# Antibody recognition of a Leptospira cold-shock protein

An aspartate, set in a short loop between two strands, marked this site on the cold-shock protein of Leptospira. Around it lay leucines, tyrosines and polar side chains, which an antibody Fv approached with both chains.

Target: METYKHTLTGNVRKYIPWNRDTNRGGYGFITGNDGIEYFFNAKYSFLPETEIKEGKEVKFSLRKGFDKKRGEFVLQATKVSKP

Starting Fv: VH: QVQLVQSGAEVKKPGSSVKVSCKASGYSDLYHFDSWVRQAPGQGLEYLGYIIPDYDYPNYNEKFKGRVTITADKSTSTAYMELSSLRSEDTAVYYCARTEVDVEKNTQTQVWGQGTMVTVSS VL: DVVMTQSPLSLPVTLGQPASISCRSSQSLLLSGGNTFLNWFQQRPGQSPRRLIYKVSNRDSGVPDRFSGSGSGTDFTLKISRVEAEDVGVYYCMQLLRNPITFGQGTKLEIK

A model of the two together, with the target as the first chain:
């Protein structure tokens, strides 16, 4: 996993809560102040899931993660926290 | 202040490739990304894609995916756009532009290169 | 693709008078959290484009305050309060929300 030097800000665009019964969810998307949309998994968030809501302002860093569905590395949000 | 200087005009035959360079001068340690936009004669602007150089991460307009390659060389502060399998409709001025984001000040700036004319003709 | 439609396509204006350019997106650009990534660009004759406005209403550095942007959802407007000779050129809106990033077709501003 590569750690990158810049911290960015953005707003949560959408969050799909973890659902234990379906074994799905626990991920979302942040629209960065750069205008770029970043996927994040809740395991890369320092916020409790109850604080992850659409529109919430966050700070985050970037990581390269392998997207098995696309077969390529993509940039994702990590270290998601309060600004 | 960052300035962008692009490589010179090119005349190409159909089926060949062109690689345009975009060299940044001036110092900045801000987060940034470099965009590529083209403009056919007498036409509007068309977005090709961008690269985030610090992460070596390009993103492409789907229309051009498979024909366009965007790269960056951090050691020379130069971004590149290569377009392959050229056709006459690829005749255009190709621009690079850098967007810098100052998270601390919550501001952005953008600078453009001078453009590179690429002419594709038999 | 999100289609950006500008109106008018040609805009003759008397020096010193206001000008207004409309941009409409085929899909809403509205997001939770308040940011809307709709930008405006100016291209003077023979020059590279220059960004004027980012995120609907924020002027880029060095852009005169006679330029202002507004709008929400699908409808956006660039206004020039008093047109000057240096404002001649083509103006483009651009959305930066949905991939691919798309521009409007342009509005040519001329002094009549």
């Amino acid at each position: 996993m590569e750690t990158y030097k810049h911290t960015l800000t953005g707003n949560v665009r959408k969050y799909i809560p973890w659902n234990r019964d379906t074994n799905r969810g626990g991920y979302g998307f942040i629209t960065g102040n750069d205008g770029i949309e970043y996927f994040f998994n809740a395991k890369y968030s320092f916020l409790p899931e109850t604080e992850i809501k659409e529109g919430k302002e966050v700070k985050f860093s970037l990581r390269k993660g392998f997207d098995k569905k696309r077969g390529e590395f993509v940039l994702q949000a990590t270290k998601v926290s309060k600004p | 202040q960052v300035q962008l200087v692009q490589s010179g005009a090119e005349v190409k035959k159909p089926g060949s490739s062109v690689k345009v360079s975009c060299k940044a001068s001036g110092y900045s340690d801000l987060y940034h990304f470099d965009s590529w936009v083209r403009q056919a004669p007498g036409q509007g602007l068309e977005y090709l894609g961008y690269i985030i150089p610090d992460y070596d991460y390009p993103n492409y307009n789907e229309k051009f995916k498979g024909r366009v390659t965007i790269t960056a060389d951090k050691s020379t502060s130069t971004a590149y756009m290569e377009l392959s399998s050229l056709r006459s409709e690829d005749t255009a001025v190709y621009y690079c532009a850098r967007t810098e984001v100052d998270v601390e000040k919550n501001t952005q700036t953008q600078v453009w290169g001078q453009g590179t004319m690429v002419t594709v003709s038999s | 693709d999100v289609v950006m439609t500008q109106s008018p396509l040609s805009l003759p204006v008397t020096l010193g008078q206001p000008a207004s350019i409309s941009c409409r997106s085929s899909q809403s650009l509205l997001l939770s959290g308040g940011n809307t990534f709709l930008n405006w660009f100016q291209q003077r004759p023979g020059q590279s484009p220059r960004r004027l406005i980012y995120k609907v209403s924020n002027r880029d550095s060095g852009v005169p305050d006679r330029f202002s942007g507004s709008g929400s959802g699908t409808d956006f407007t660039l206004k020039i309060s008093r047109v000057e000779a240096e404002d001649v050129g083509v103006y483009y809106c651009m959305q930066l929300l949905r991939n691919p990033i798309t521009f409007g077709q342009g509005t040519k501003l001329e002094i009549k």

All structures were predicted, and every change in binding was computed from them rather than measured. Antibody residues carry H: (heavy) or L: (light), target residues have no prefix, and numbering is sequential along each chain.

At the start, H:Y31 hydrogen-bonded to that aspartate, D34, while H:Y55 and H:Y57 rested against L75. Each design was made from the template, the best design up to that point, and compared with it.

## H:Y55->L and L:F37->A

Swapping H:Y55->L in CDR-H2 and L:F37->A in CDR-L1 left computed binding about level. Leucine kept the packing against Y4, L62 and L75 and the backbone hydrogen bond to K64. Alanine gave up T31 and N33 and only grazed G35. New contacts elsewhere, including H:D54 with Y4, may have compensated. Neither swap was kept.

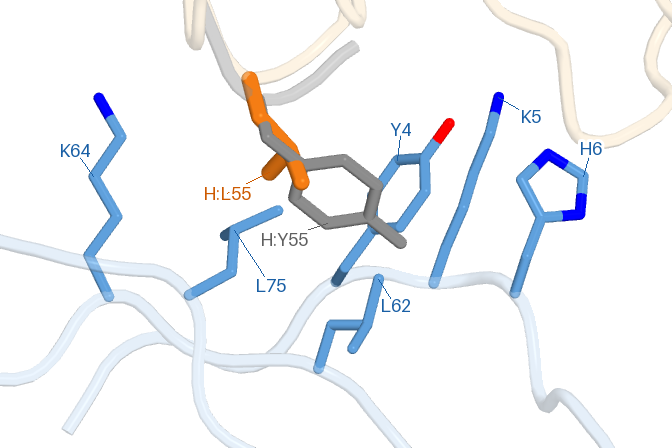
H:Y55->L near Y4, L62, K64 and L75, with the old side chain gray, the new one orange and target residues blue. The close-ups each come from a single predicted structure, whose polar contacts are dashed; the discussion ignores those that don't recur across predictions.

## H:F33->Y, H:V103->P and L:G33->N

The design with H:F33->Y, H:V103->P and L:G33->N underperformed in silico and was dropped. In the template, H:F33 of CDR-H1 brushed D34 and I36, H:V103 of CDR-H3 lay against L8, and L:G33 of CDR-L1 skimmed N11 and G55. The new Fv could not be placed reliably, so its contacts offered no explanation.

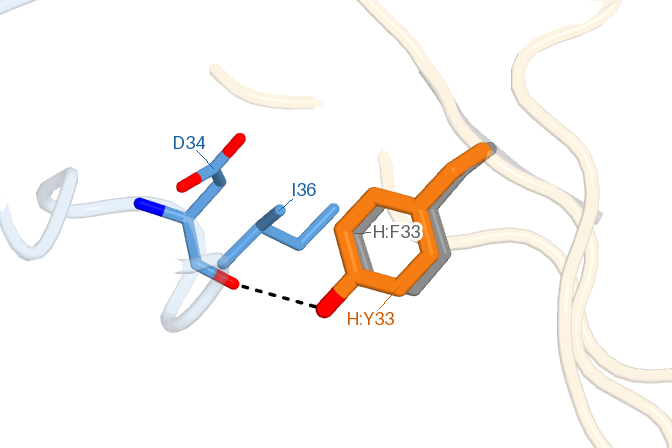
H:F33->Y beside D34 and I36.

## H:H32->Y, H:F33->Y and L:G33->N

With H:H32->Y, H:F33->Y and L:G33->N, computed binding went down, and the template stood. H:H32 had made no lasting target contact, and the new pose was again uncertain. Glycine allows loop shapes that most residues resist, so losing it may have mattered, but both uncertain designs also shared H:F33->Y.

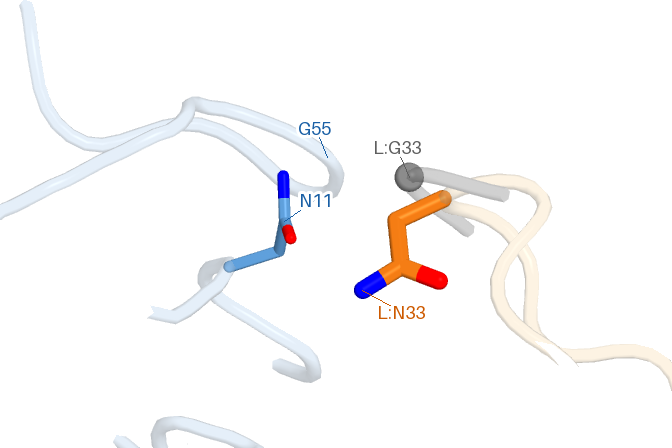
L:G33->N near N11 and G55.

## H:Y31->K, H:Y55->N and L:S32->G

Together, H:Y31->K, H:Y55->N and L:S32->G were far inferior by the score. All three original residues had engaged the target. H:Y31 packed against H6, L8 and D34 and hydrogen-bonded to D34 and Y38, H:Y55 covered Y4, L62 and L75, and L:S32 bonded to E54. No dependable pose emerged, plausibly because several supports went at once.

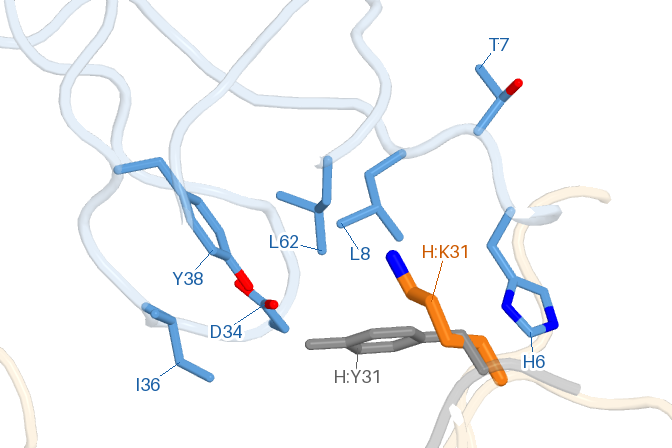
H:Y31->K laid onto the template's pose, near H6, L8, D34 and Y38.

## H:Y31->R and H:N106->D

Computed binding went down sharply with this pair, H:Y31->R and H:N106->D. In CDR-H3, H:N106 had only glancing contact with N33, whereas H:Y31 was closely engaged. Arginine could in principle pair with D34, but probably replaced the ring's packing poorly. With two swaps and no trustworthy pose, the cause remained open.

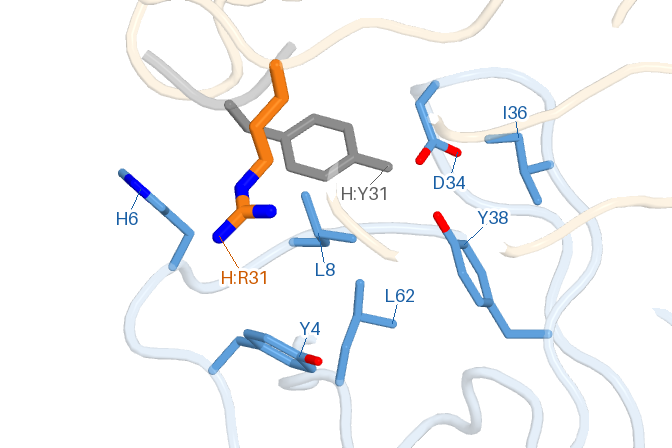
H:Y31->R among H6, L8, D34 and Y38.

## H:Y50->Q and H:Y55->F

The CDR-H2 swaps H:Y50->Q and H:Y55->F outperformed the template in silico, and both were carried forward. Glutamine stayed against I36 and added a hydrogen bond to the D34 backbone. Phenylalanine kept Y4, L62 and L75 and packed against K64 in place of the backbone bond. A ring without a hydroxyl plausibly suited this largely nonpolar patch.

The pose also shifted, making credit harder to assign. H:D29 exchanged its backbone bond to H6 for a salt bridge with K5, and H:D54 engaged Y4. H:Y31 lost its D34 packing and its bond to Y38.

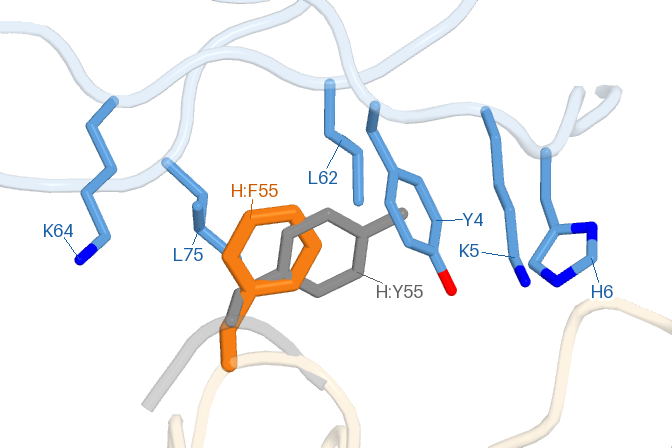
H:Y55->F among Y4, L62, K64 and L75.

## H:D29->T and H:Y57->I

A design carrying H:D29->T and H:Y57->I was inferior by the score. Uncharged threonine lost the K5 salt bridge. H:Y57 had lain against V74 and L75 and bonded to the L75 backbone, but isoleucine met F29 and F39 in a different pose. The original pair may have helped to orient the Fv.

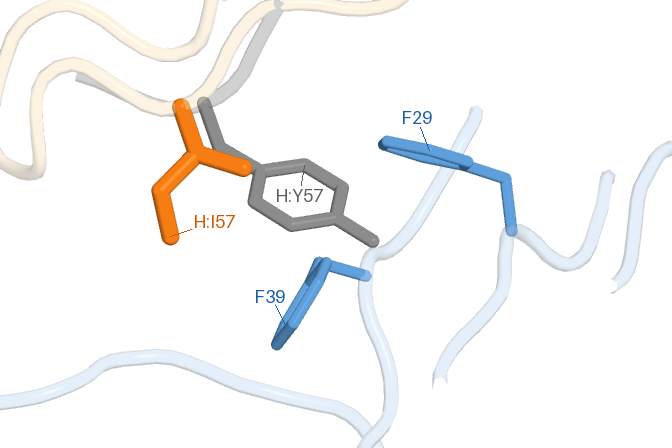
H:Y57->I near F29 and F39, with the old binder laid onto the new pose.

## H:D29->N and H:F55->I

After H:D29->N and H:F55->I, computed binding went down. Asparagine resembled aspartate in shape but lacked the charge to bridge to K5. Isoleucine retained Y4 and L75 yet missed L62 and K64, perhaps because it was shorter than the ring. Packing against I36 by H:I52 and against V74 by H:Y57 also vanished, as did a salt bridge from L:K55 to E57.

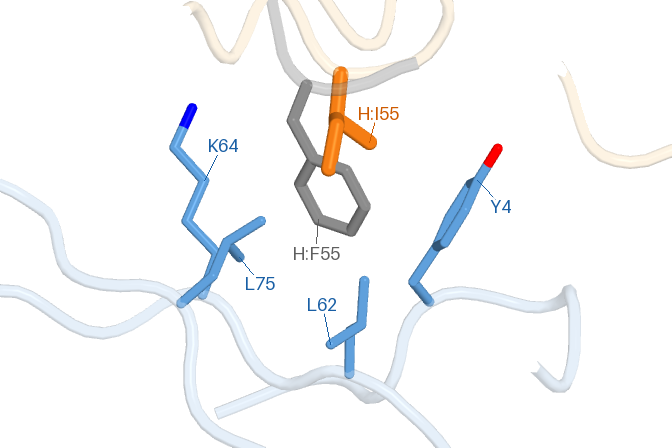
H:F55->I with Y4, L62, K64 and L75.

## H:F33->Y and H:V103->P

With H:F33->Y and H:V103->P, computed binding went up, and this design became the template. Tyrosine lay against D34 as phenylalanine had. Proline kept only T7, where valine had also reached L8, T9 and K59. H:Y31 regained its D34 packing and L:K55 bonded to N33, while the K5 salt bridge disappeared.

These contacts did not clearly explain the gain, though proline may have stiffened CDR-H3. The same pair had underperformed alongside L:G33->N, which cast suspicion on that swap, although the template had changed in between.

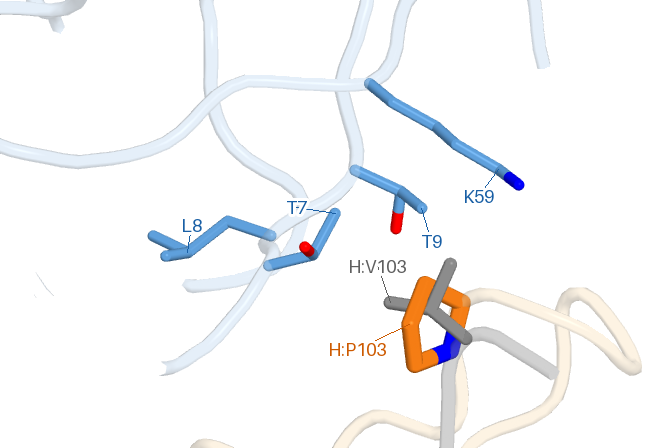
H:V103->P near T7, L8, T9 and K59.

## H:Q110->E and L:L96->R

The charged swaps H:Q110->E and L:L96->R underperformed in silico. Neither residue at H:110 held a steady target contact. In CDR-L3, arginine traded leucine's packing against G35 for a hydrogen bond to the D34 backbone, and L:K55 lost N33. The new bond may not have repaid the cost of drawing a charge out of water.

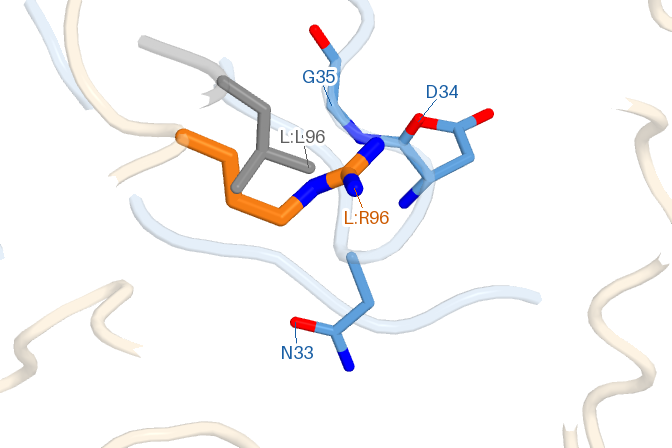
L:L96->R beside N33, D34 and G35.

## H:Q50->Y, H:T109->S and L:P100->K

Combining H:Q50->Y, H:T109->S and L:P100->K gave a design superior by the score, and all three entered the template. The restored tyrosine kept I36 but gave up glutamine's bond to D34. The other two positions made no stable target contact before or after.

Elsewhere, H:Y31 regained its bond to Y38, H:Y33 reached I36 and H:F55 made a backbone bond to K64, while H:I52 left I36 and L:K55 left N33. Better seating of the aromatic residues was one possible cause, but no single swap could be credited.

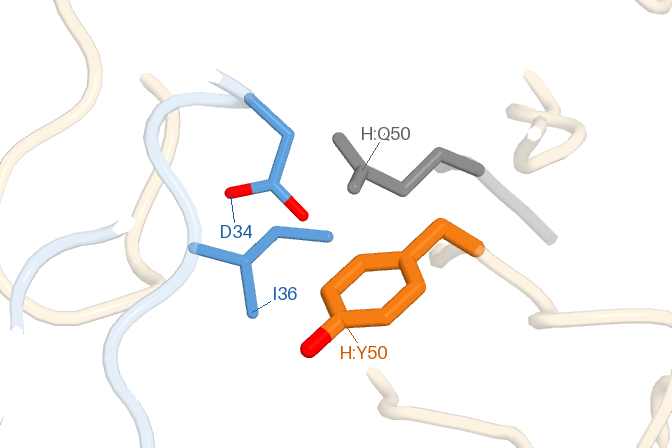
H:Q50->Y next to D34 and I36.

## H:I52->A and H:F55->M

The pair H:I52->A and H:F55->M sent computed binding far down. Alanine scarcely reached L75, against which isoleucine had packed. Methionine preserved most of the ring's contacts, apart from the packing against K64. H:Y31 also let go of D34, and H:D54 lost its bond to Y4, suggesting that a smaller, more flexible CDR-H2 surface unsettled its neighbours.

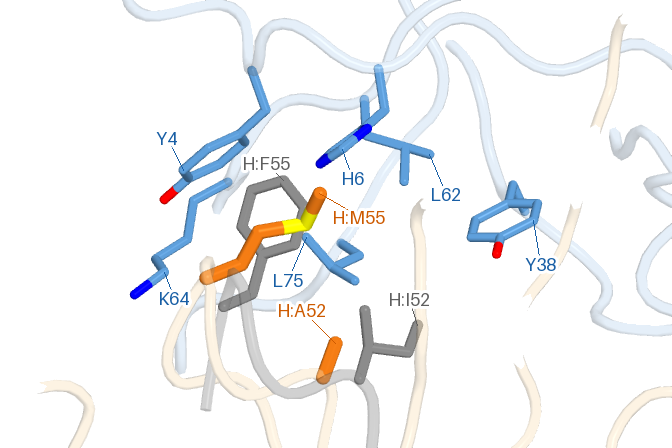
H:F55->M and H:I52->A near Y4, L62, K64 and L75.

## H:Y31->F, H:Y57->N and L:N99->T

The design with H:Y31->F, H:Y57->N and L:N99->T was inferior by the score. Phenylalanine still packed against Y4, H6 and L8, but had no hydroxyl for D34 and Y38. Asparagine at H:57 touched L75 while losing V74 and the backbone bond, and threonine at L:99 lost hold of E37. Each swap removed hydrogen bonding, so any could have contributed.

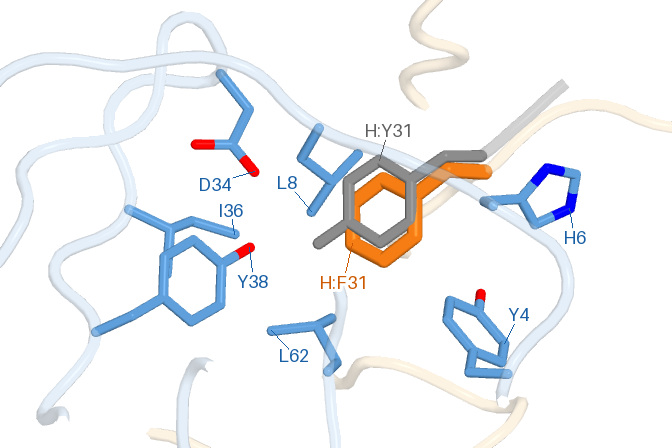
H:Y31->F among Y4, H6, L8, D34 and Y38.

## H:Y57->W and L:L31->S

With H:Y57->W and L:L31->S, the design roughly matched the template in silico and was not adopted. Tryptophan covered V74 and L75 without the backbone bond, and serine lost leucine's contact with T31. H:Y31 and H:V101 released D34, but new contacts may have balanced this: H:Y31 with L62, L:F37 with D34, and L:S32 with the V12 backbone.

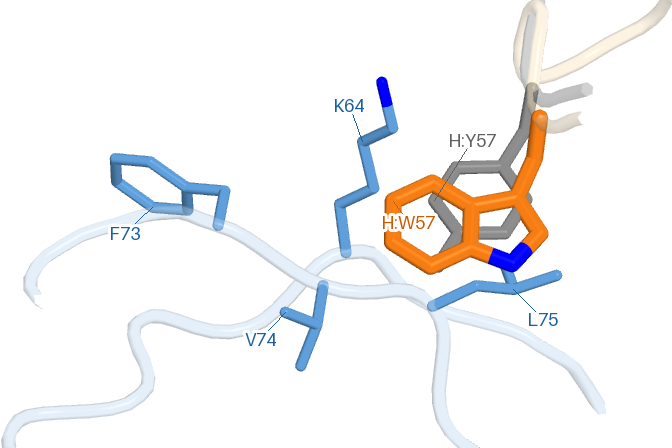
H:Y57->W beside K64, F73, V74 and L75.

## L:L31->W and L:N35->L

The CDR-L1 swaps L:L31->W and L:N35->L underperformed in silico. Despite its size, tryptophan hardly met T31. Leucine packed against N11 and T31 but could not reproduce asparagine's hydrogen bonds to N11 and N33. Other light-chain residues picked up bonds to both, while packing against R13 was lost. This polar edge apparently gained little from added hydrophobic bulk.

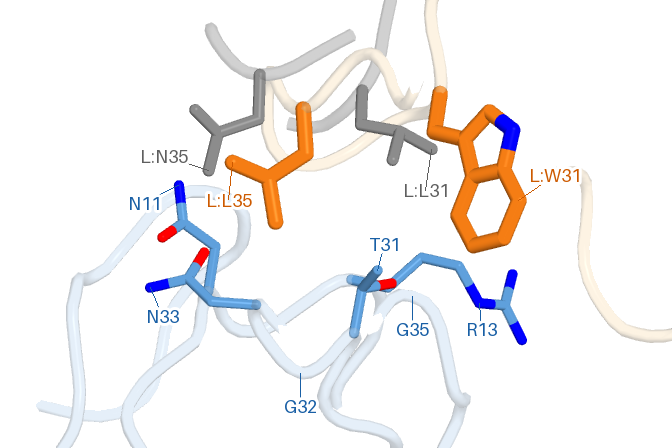
L:N35->L and L:L31->W near N11, R13, T31 and N33.

## What the target favored

The best design carried H:F33->Y, H:Y55->F, H:V103->P, H:T109->S and L:P100->K, with H:Y50 restored. It far outperformed the starting Fv in silico, and its interface was predicted with confidence.

Final Fv: VH: QVQLVQSGAEVKKPGSSVKVSCKASGYSDLYHYDSWVRQAPGQGLEYLGYIIPDFDYPNYNEKFKGRVTITADKSTSTAYMELSSLRSEDTAVYYCARTEVDPEKNTQSQVWGQGTMVTVSS VL: DVVMTQSPLSLPVTLGQPASISCRSSQSLLLSGGNTFLNWFQQRPGQSPRRLIYKVSNRDSGVPDRFSGSGSGTDFTLKISRVEAEDVGVYYCMQLLRNKITFGQGTKLEIK

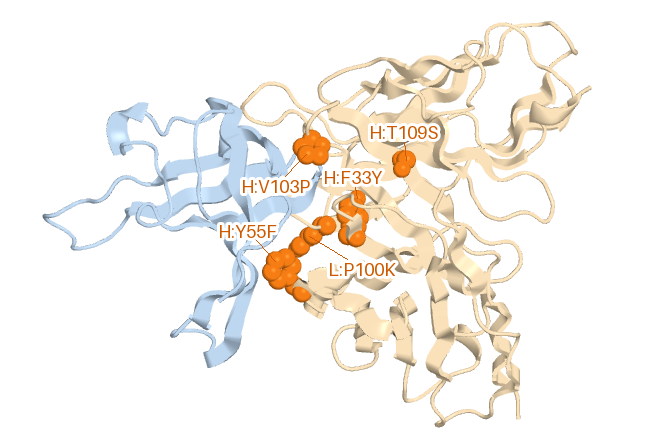
The final complex, with the target pale blue, the binder pale orange and side chains that differ from the start as orange spheres.

The predictions favored tyrosines around the D34 loop: H:Y31 bonding to D34 and Y38, H:Y33 to the D34 backbone, and H:Y50 resting on I36. The patch formed by Y4, L62, V74 and L75 suited bulky side chains, namely H:I52, H:F55 and H:Y57, although leucine at H:55 and tryptophan at H:57 were tolerated in combination with other swaps. Polar partners lined the edges, with H:D29 at K5, H:D54 at Y4, L:N35 at N11 and N33, and L:N99 at E37.

Because swaps always came in groups, the cautions were tentative. The predictions disfavored designs that put a positive charge at H:31 or L:96, shortened H:I52, placed isoleucine or asparagine at H:55 or H:57, replaced L:G33 with asparagine, or traded the hydrogen bonds of CDR-L1 for hydrophobic bulk.